Biochemist: The target is large ribosomal subunit protein uL6 from Aster yellows witches'-broom phytoplasma: MSRVGNKAIEVPNAVKVDIKDRNFISVEGPKGKLEYQFNHRLIITNENKVITVKRPNDEIFMKKIHGTTRALLSNMVEGVSKGFQKTLKIVGLAYRAQIKGKQLILSLGFSHPVSVAIPDNLEVVVNQNTEIVIKGIDKQLVGEFAAKNVKLRKPEPYKGKGIRYVGQYVRQKAGKSAKKTRKD

The starting antibody Fv, with its heavy chain (HC) and light chain (LC) each numbered sequentially, is: VH: QVQLVQSGGGVVQPRRSLRLSCAASGFSFRRHAMHWVRQAPGKGLEWVAVIQQLMGPEYYADSVKGRFTVSRDNSKNTLYLQMNSLRAEDTSVYYCARAAGGLYQSRDSRTRLDTWGQGTLVTVSS VL: QPVLTQPPSASGSPGQRVTISCSGSSSNIGSNSVNWYQQLPGTAPKLLIYSNNKRPSGVPDRFSGSKSGTSASLAISGLQSEDEAVYYCAALDSSSYFDVVFGGGTKLTVL

Structural biologist: The structures and the direction of every shift in binding are computed, with no measurement to confirm them.

Biochemist: Is HC Q53->A + Y104->V harmful or helpful?

Structural biologist: Very harmful, by prediction. HC Q53, in CDR-H2, packs against the target's Y36 and makes a backbone hydrogen bond to it. HC Y104, in CDR-H3, lies against the target's L34, Y36, L72, M76 and D138. Both replacements are smaller and may leave gaps, but the mutant has no reliable pose and I cannot divide the blame. The starting design remains the current lead.

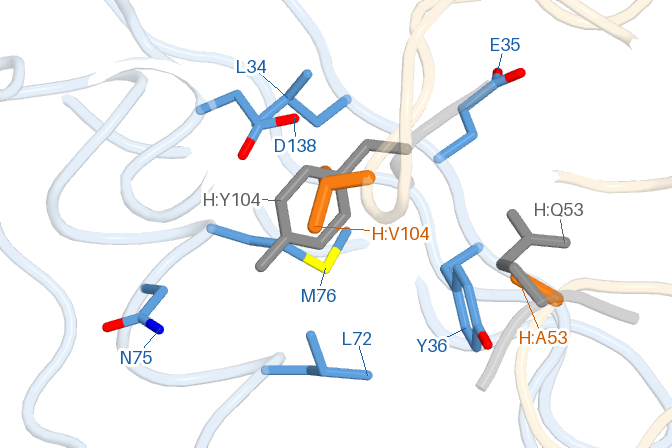
HC Q53->A + Y104->V near the target's L34, Y36, L72 and M76, with old side chains gray, new ones orange and target residues blue. Only one of the repeated predictions is pictured each time, with dashes for its possible hydrogen bonds; the discussion ignores those that don't recur across predictions.

Biochemist: Could HC R31->K + Y104->S weaken the interaction with the target?

Structural biologist: Yes, it likely weakens it greatly. HC R31, in CDR-H1, forms a salt bridge with the target's D138, hydrogen-bonds to Q140 and rests against Q140 and L141. Lysine keeps the charge but has fewer hydrogen-bond donors, while serine offers a hydroxyl without tyrosine's ring. No dependable complex emerges, and either change could be responsible.

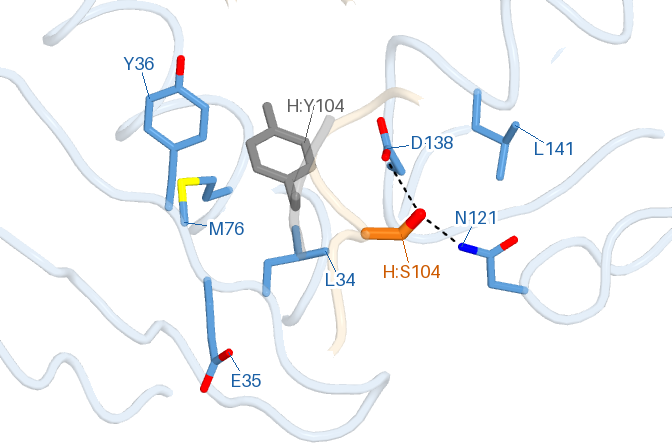
HC Y104->S beside the target's L34, Y36, M76 and D138.

Biochemist: Is binding lower or higher after HC Y104->S + R107->F?

Structural biologist: Much lower, in the model. HC R107, also in CDR-H3, leans on the target's F24. Phenylalanine could in principle stack there, but the antibody finds no convincing placement. These mutants all lose HC Y104, which makes it a suspect, though each carries another change too.

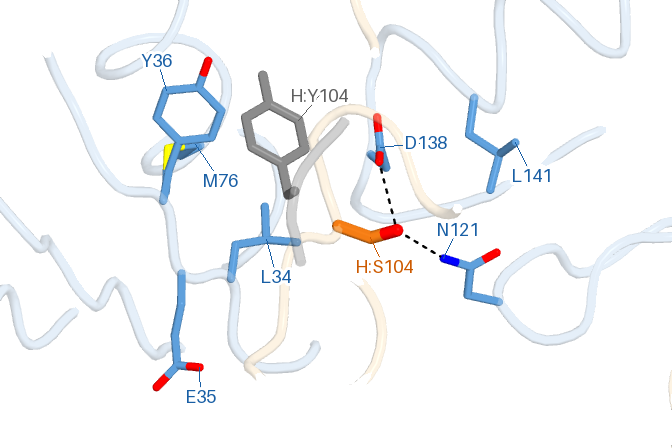
HC Y104->S with the target's L34, E35, Y36 and M76.

Biochemist: Does HC S28->D tend to improve or spoil binding?

Structural biologist: It is predicted to spoil it badly. HC S28, in CDR-H1, hydrogen-bonds to E144 on a target helix. The mutant's pose is uncertain, but aspartate would replace a hydrogen-bond donor with a negative charge facing another negative charge.

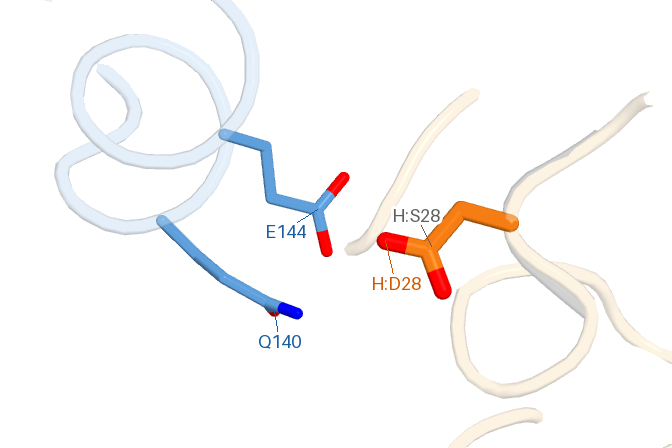
HC S28->D laid onto the earlier pose, near the target's Q140 and E144.

Biochemist: Is HC R31->S + Q53->W harmful or helpful?

Structural biologist: Severely harmful, it appears from the prediction. Serine at HC 31 cannot form the salt bridge to the target's D138, and tryptophan at HC 53 may crowd the target's Y36. Without a trustworthy structure, I cannot separate those possibilities.

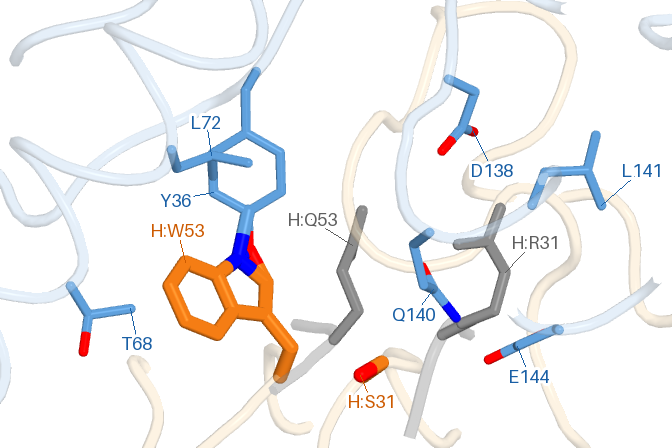
HC R31->S + Q53->W around the target's Y36, D138, Q140 and L141.

Biochemist: Could HC Y104->K alone weaken the interaction?

Structural biologist: Yes, it is expected to weaken it sharply, and the pose is no longer well defined. This isolates the tyrosine. Lysine might seem a partner for the target's D138, but the neighboring L34, Y36, L72 and M76 are largely hydrophobic. I infer that they suit a broad ring better than a flexible, charged chain.

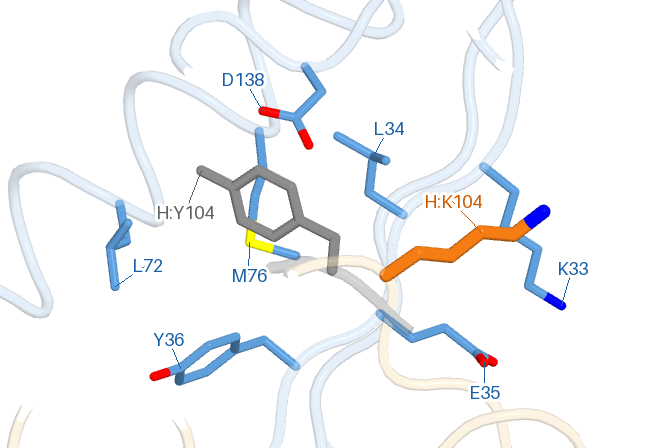
HC Y104->K laid onto the earlier pose, among the target's L34, Y36, L72, M76 and D138.

Biochemist: Is binding lower or higher after HC Q53->M?

Structural biologist: Far lower, as computed, with no credible pose. Methionine is close to glutamine in size and could in principle keep a backbone hydrogen bond to the target's Y36, so the contacts don't readily explain this. Perhaps the glutamine amide helps shape CDR-H2.

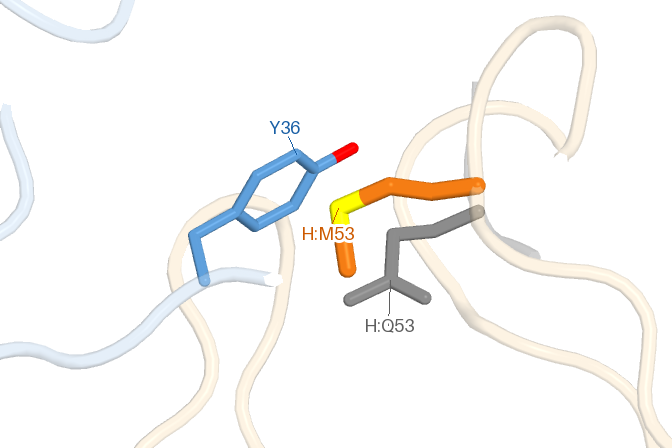
HC Q53->M next to the target's Y36.

Biochemist: Does HC R110->L + LC Y97->P tend to improve or spoil binding?

Structural biologist: It seems to do neither in the prediction. HC R110, in CDR-H3, only grazes the target's F24 and Q37, and leucine makes no lasting contact. LC Y97, in CDR-L3, brushes the target's D21, R22 and Q37, while proline settles against R22. These peripheral contacts may leave little to lose. Neither change is kept.

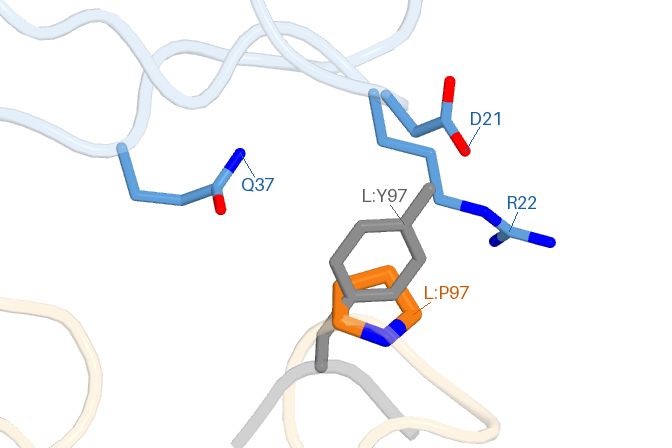
LC Y97->P near the target's D21, R22 and Q37.

Biochemist: Is HC R30->L + R31->Y harmful or helpful?

Structural biologist: Neither, going by the model. HC R30 hydrogen-bonds to the target's Q140, whereas leucine has no consistent contact. Tyrosine at HC 31 still packs on Q140 but gives up the hydrogen bond and the salt bridge to the target's D138. Elsewhere, HC L103 gains packing on the target's L72. The arginines look replaceable, at least in this combination, but the current lead stays.

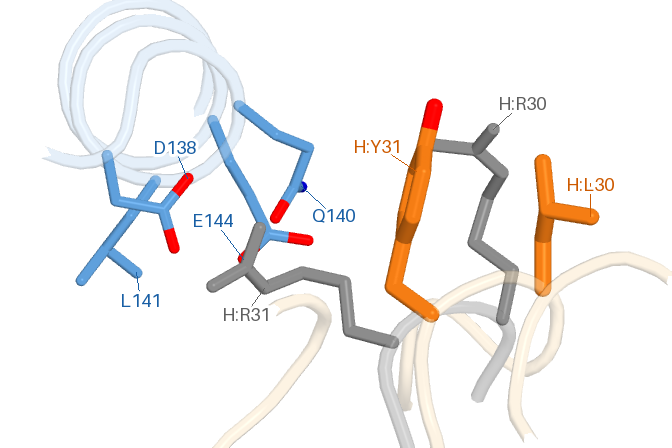
HC R30->L + R31->Y facing the target's D138, Q140, L141 and E144.

Biochemist: Could HC L54->I + L103->Y weaken the interaction?

Structural biologist: Yes, a large loss is predicted. HC L54, in CDR-H2, packs on the target's L72, and HC L103, in CDR-H3, lightly touches the target's Y36, L72, D138 and Q140. Isoleucine branches closer to the backbone and tyrosine is bulkier, so either might disturb the fit. The modelled complex is too uncertain to say which.

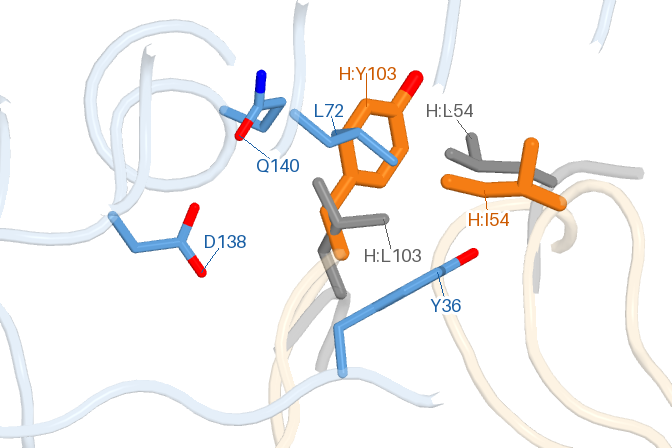
HC L54->I + L103->Y around the target's Y36, L72, D138 and Q140.

Biochemist: Is binding lower or higher after HC Y59->F?

Structural biologist: Lower, by prediction. HC Y59, in CDR-H2, just skims the target's Q37, and phenylalanine packs against it. HC L103 gains contact with the target's L72, but HC Y104 loses its packing on the target's Y36. Removing the hydroxyl may shift the fit at the expense of a more valuable contact.

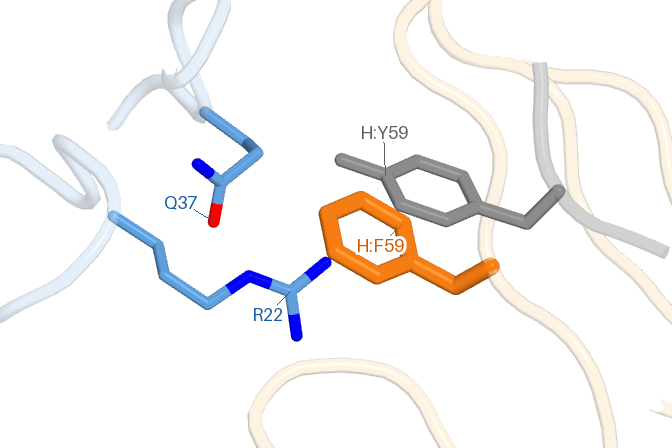
HC Y59->F beside the target's R22 and Q37.

Biochemist: Does HC S28->R tend to improve or spoil binding?

Structural biologist: The model has it spoiling binding drastically. Arginine could in principle turn serine's hydrogen bond to the target's E144 into a salt bridge, yet no stable placement appears. Since both charges fare badly, I suspect this position needs something small and neutral.

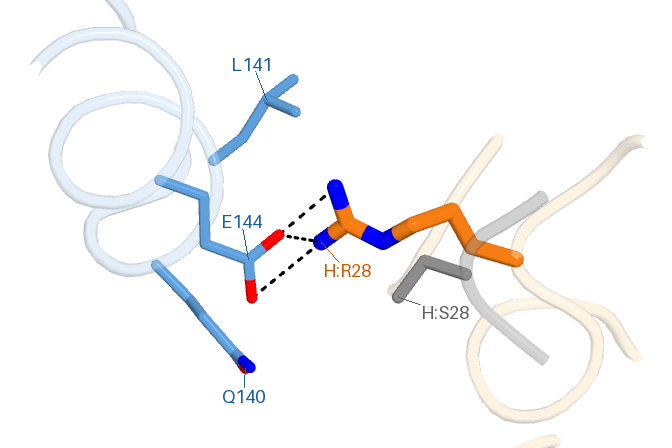
HC S28->R near the target's Q140, L141 and E144.

Biochemist: Is HC M55->D harmful or helpful?

Structural biologist: Neither, according to the calculation. HC M55, in CDR-H2, rests on the target's K64 and I65, while aspartate makes a backbone hydrogen bond to K64. HC Q53 loses its hydrogen bond to the target's Y36, and HC L54 its packing on the target's L72. A negative charge near the lysine may offset those losses. The starting design is still the current lead.

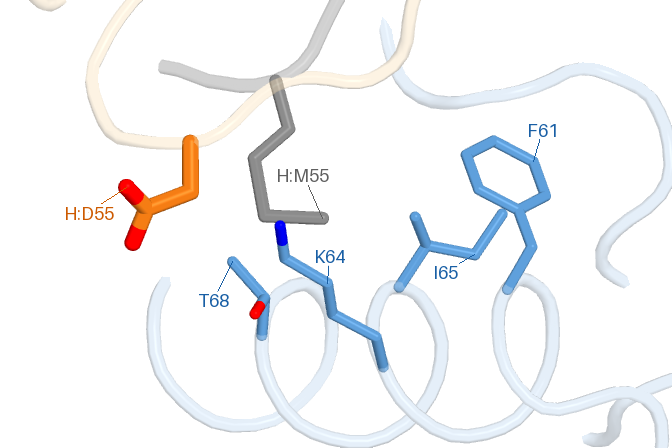
HC M55->D by the target's K64, I65 and T68.

Biochemist: Could HC R31->Y + M55->I weaken the interaction?

Structural biologist: Unlikely; it is predicted to strengthen it. Before I give the contacts, though, there is a single change to consider that precedes this pair.

Biochemist: Could HC Y104->R weaken the interaction?

Structural biologist: Yes, it likely weakens it severely against the starting design, leaving the pose unresolved. Arginine has a flat end group and could pair with the target's D138, but like lysine it probably covers the target's L34, Y36, L72 and M76 poorly.

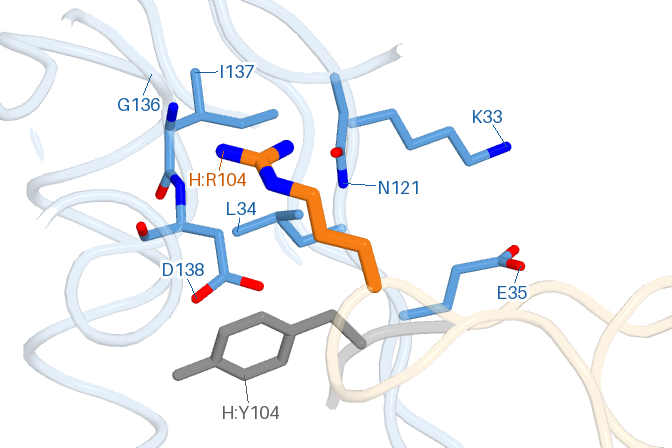
HC Y104->R laid onto the earlier pose, near the target's L34, E35, I137 and D138.

Biochemist: And why is binding modelled as higher after HC R31->Y + M55->I?

Structural biologist: Isoleucine trades methionine's contacts with the target's K64 and I65 for packing along I65, T68 and L72, a helical surface that plausibly suits a branched hydrophobe. The tyrosine again packs on the target's Q140, with no salt bridge. HC G56 gains a backbone hydrogen bond to the target's Y36, HC R110 a salt bridge to its E35, and LC Y97 packing on its K20. Neither change appears alone, so they share the credit, and this mutant becomes the current lead.

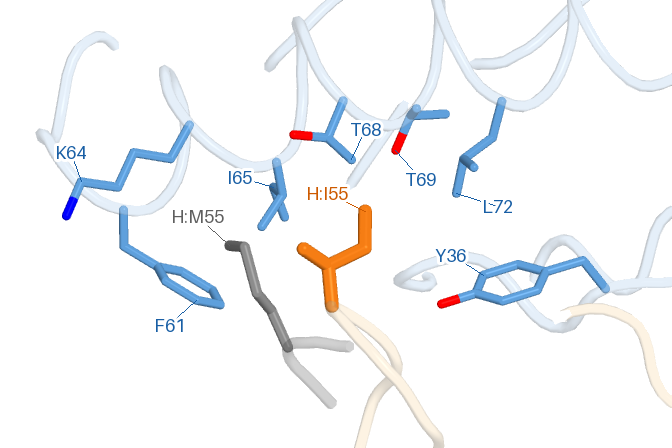
HC M55->I against the target's Y36, I65, T68 and L72.

Biochemist: On that lead, does HC Y104->Q tend to improve or spoil binding?

Structural biologist: It is expected to spoil it heavily. Tyrosine here contacts the target's L34, Y36, M76 and D138; glutamine keeps only L34 and moves toward N121 and I137. The whole interface shifts. HC Y31 reaches the target's E144, HC L54 its Q140 and HC L103 its E35 backbone, while HC I55 leaves the target's L72, HC L103 its Q140 and HC R110 its F24. The ring seems to hold the antibody in register, so the current lead stands.

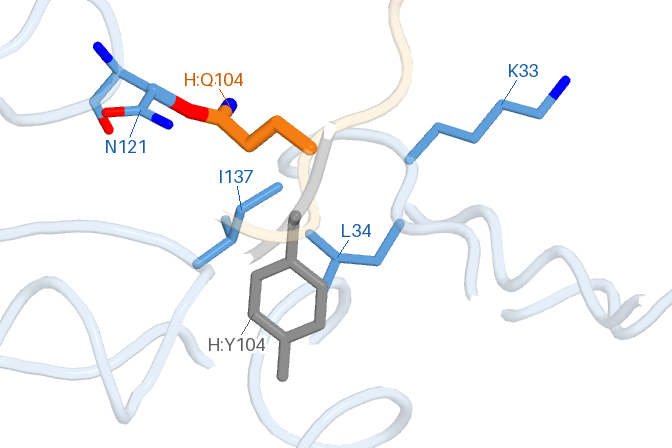
HC Y104->Q near the target's L34, N121 and I137, with the old binder laid onto the new pose.

Biochemist: Is HC R110->L harmful or helpful?

Structural biologist: Helpful, the prediction says. In the current lead, the arginine packs on the target's F24 and forms a salt bridge with E35; leucine keeps no regular target contact. HC I55 gains the target's T69, HC Y104 its E35 and HC R107 its F24. HC Q52 loses packing on the target's Y36, and both HC Q52 and HC Y59 lose hydrogen bonds to its Q37. That exchange does not clearly explain the gain, and the same change brought none alongside LC Y97->P in the starting design, so context may matter. It is kept.

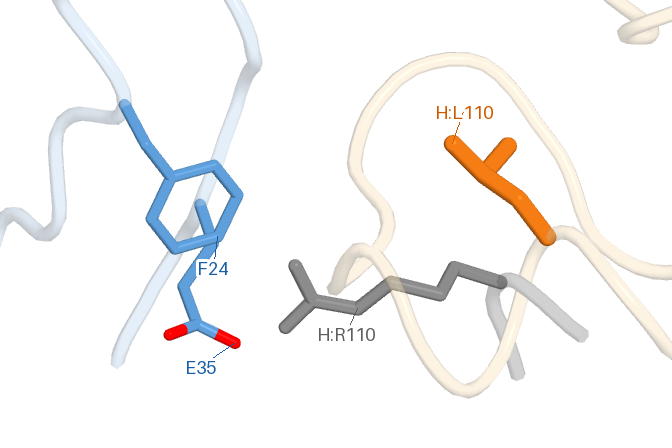
HC R110->L near the target's F24 and E35.

Biochemist: Which design is best overall?

Structural biologist: The one with HC R31->Y + M55->I + R110->L, which has a confidently modelled interface and is predicted to bind far better than the start: VH: QVQLVQSGGGVVQPRRSLRLSCAASGFSFRYHAMHWVRQAPGKGLEWVAVIQQLIGPEYYADSVKGRFTVSRDNSKNTLYLQMNSLRAEDTSVYYCARAAGGLYQSRDSLTRLDTWGQGTLVTVSS VL: QPVLTQPPSASGSPGQRVTISCSGSSSNIGSNSVNWYQQLPGTAPKLLIYSNNKRPSGVPDRFSGSKSGTSASLAISGLQSEDEAVYYCAALDSSSYFDVVFGGGTKLTVL

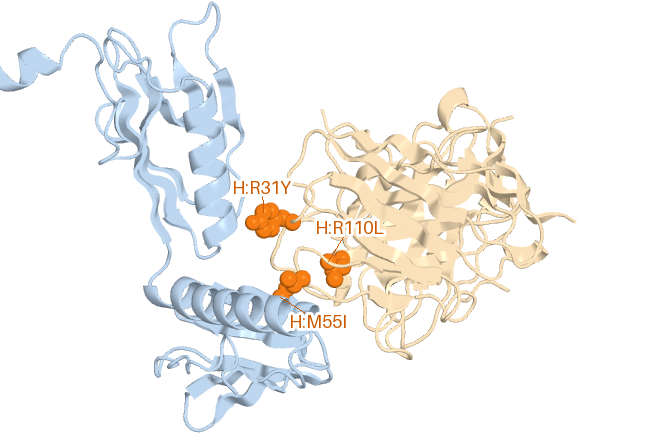
The final complex, with the target pale blue, the binder pale orange and side chains that differ from the start as orange spheres.

Biochemist: What does this target want from a binder?

Structural biologist: The predictions favor tyrosine at HC 104, covering the target's L34, Y36 and M76, with HC Q105 pairing backbone to backbone with the target's E35. They favor keeping HC Q53 against the target's Y36, and hydrophobic HC L54 and I55 along the helix bearing its I65, T68, T69 and L72. Small, neutral HC S28 suits the target's E144, and tyrosine at HC 31 is accepted against its Q140. At the edge, HC R107 meets the target's F24 and LC Y97 its D21, R22 and Q37, while leucine is preferred to arginine at HC 110 in this design.

They argue against charged or amide replacements for HC Y104, either charge at HC 28, methionine at HC 53 and removing the hydroxyl of HC Y59. Overall, the models favor close packing and backbone hydrogen bonds, and the best design does without salt bridges.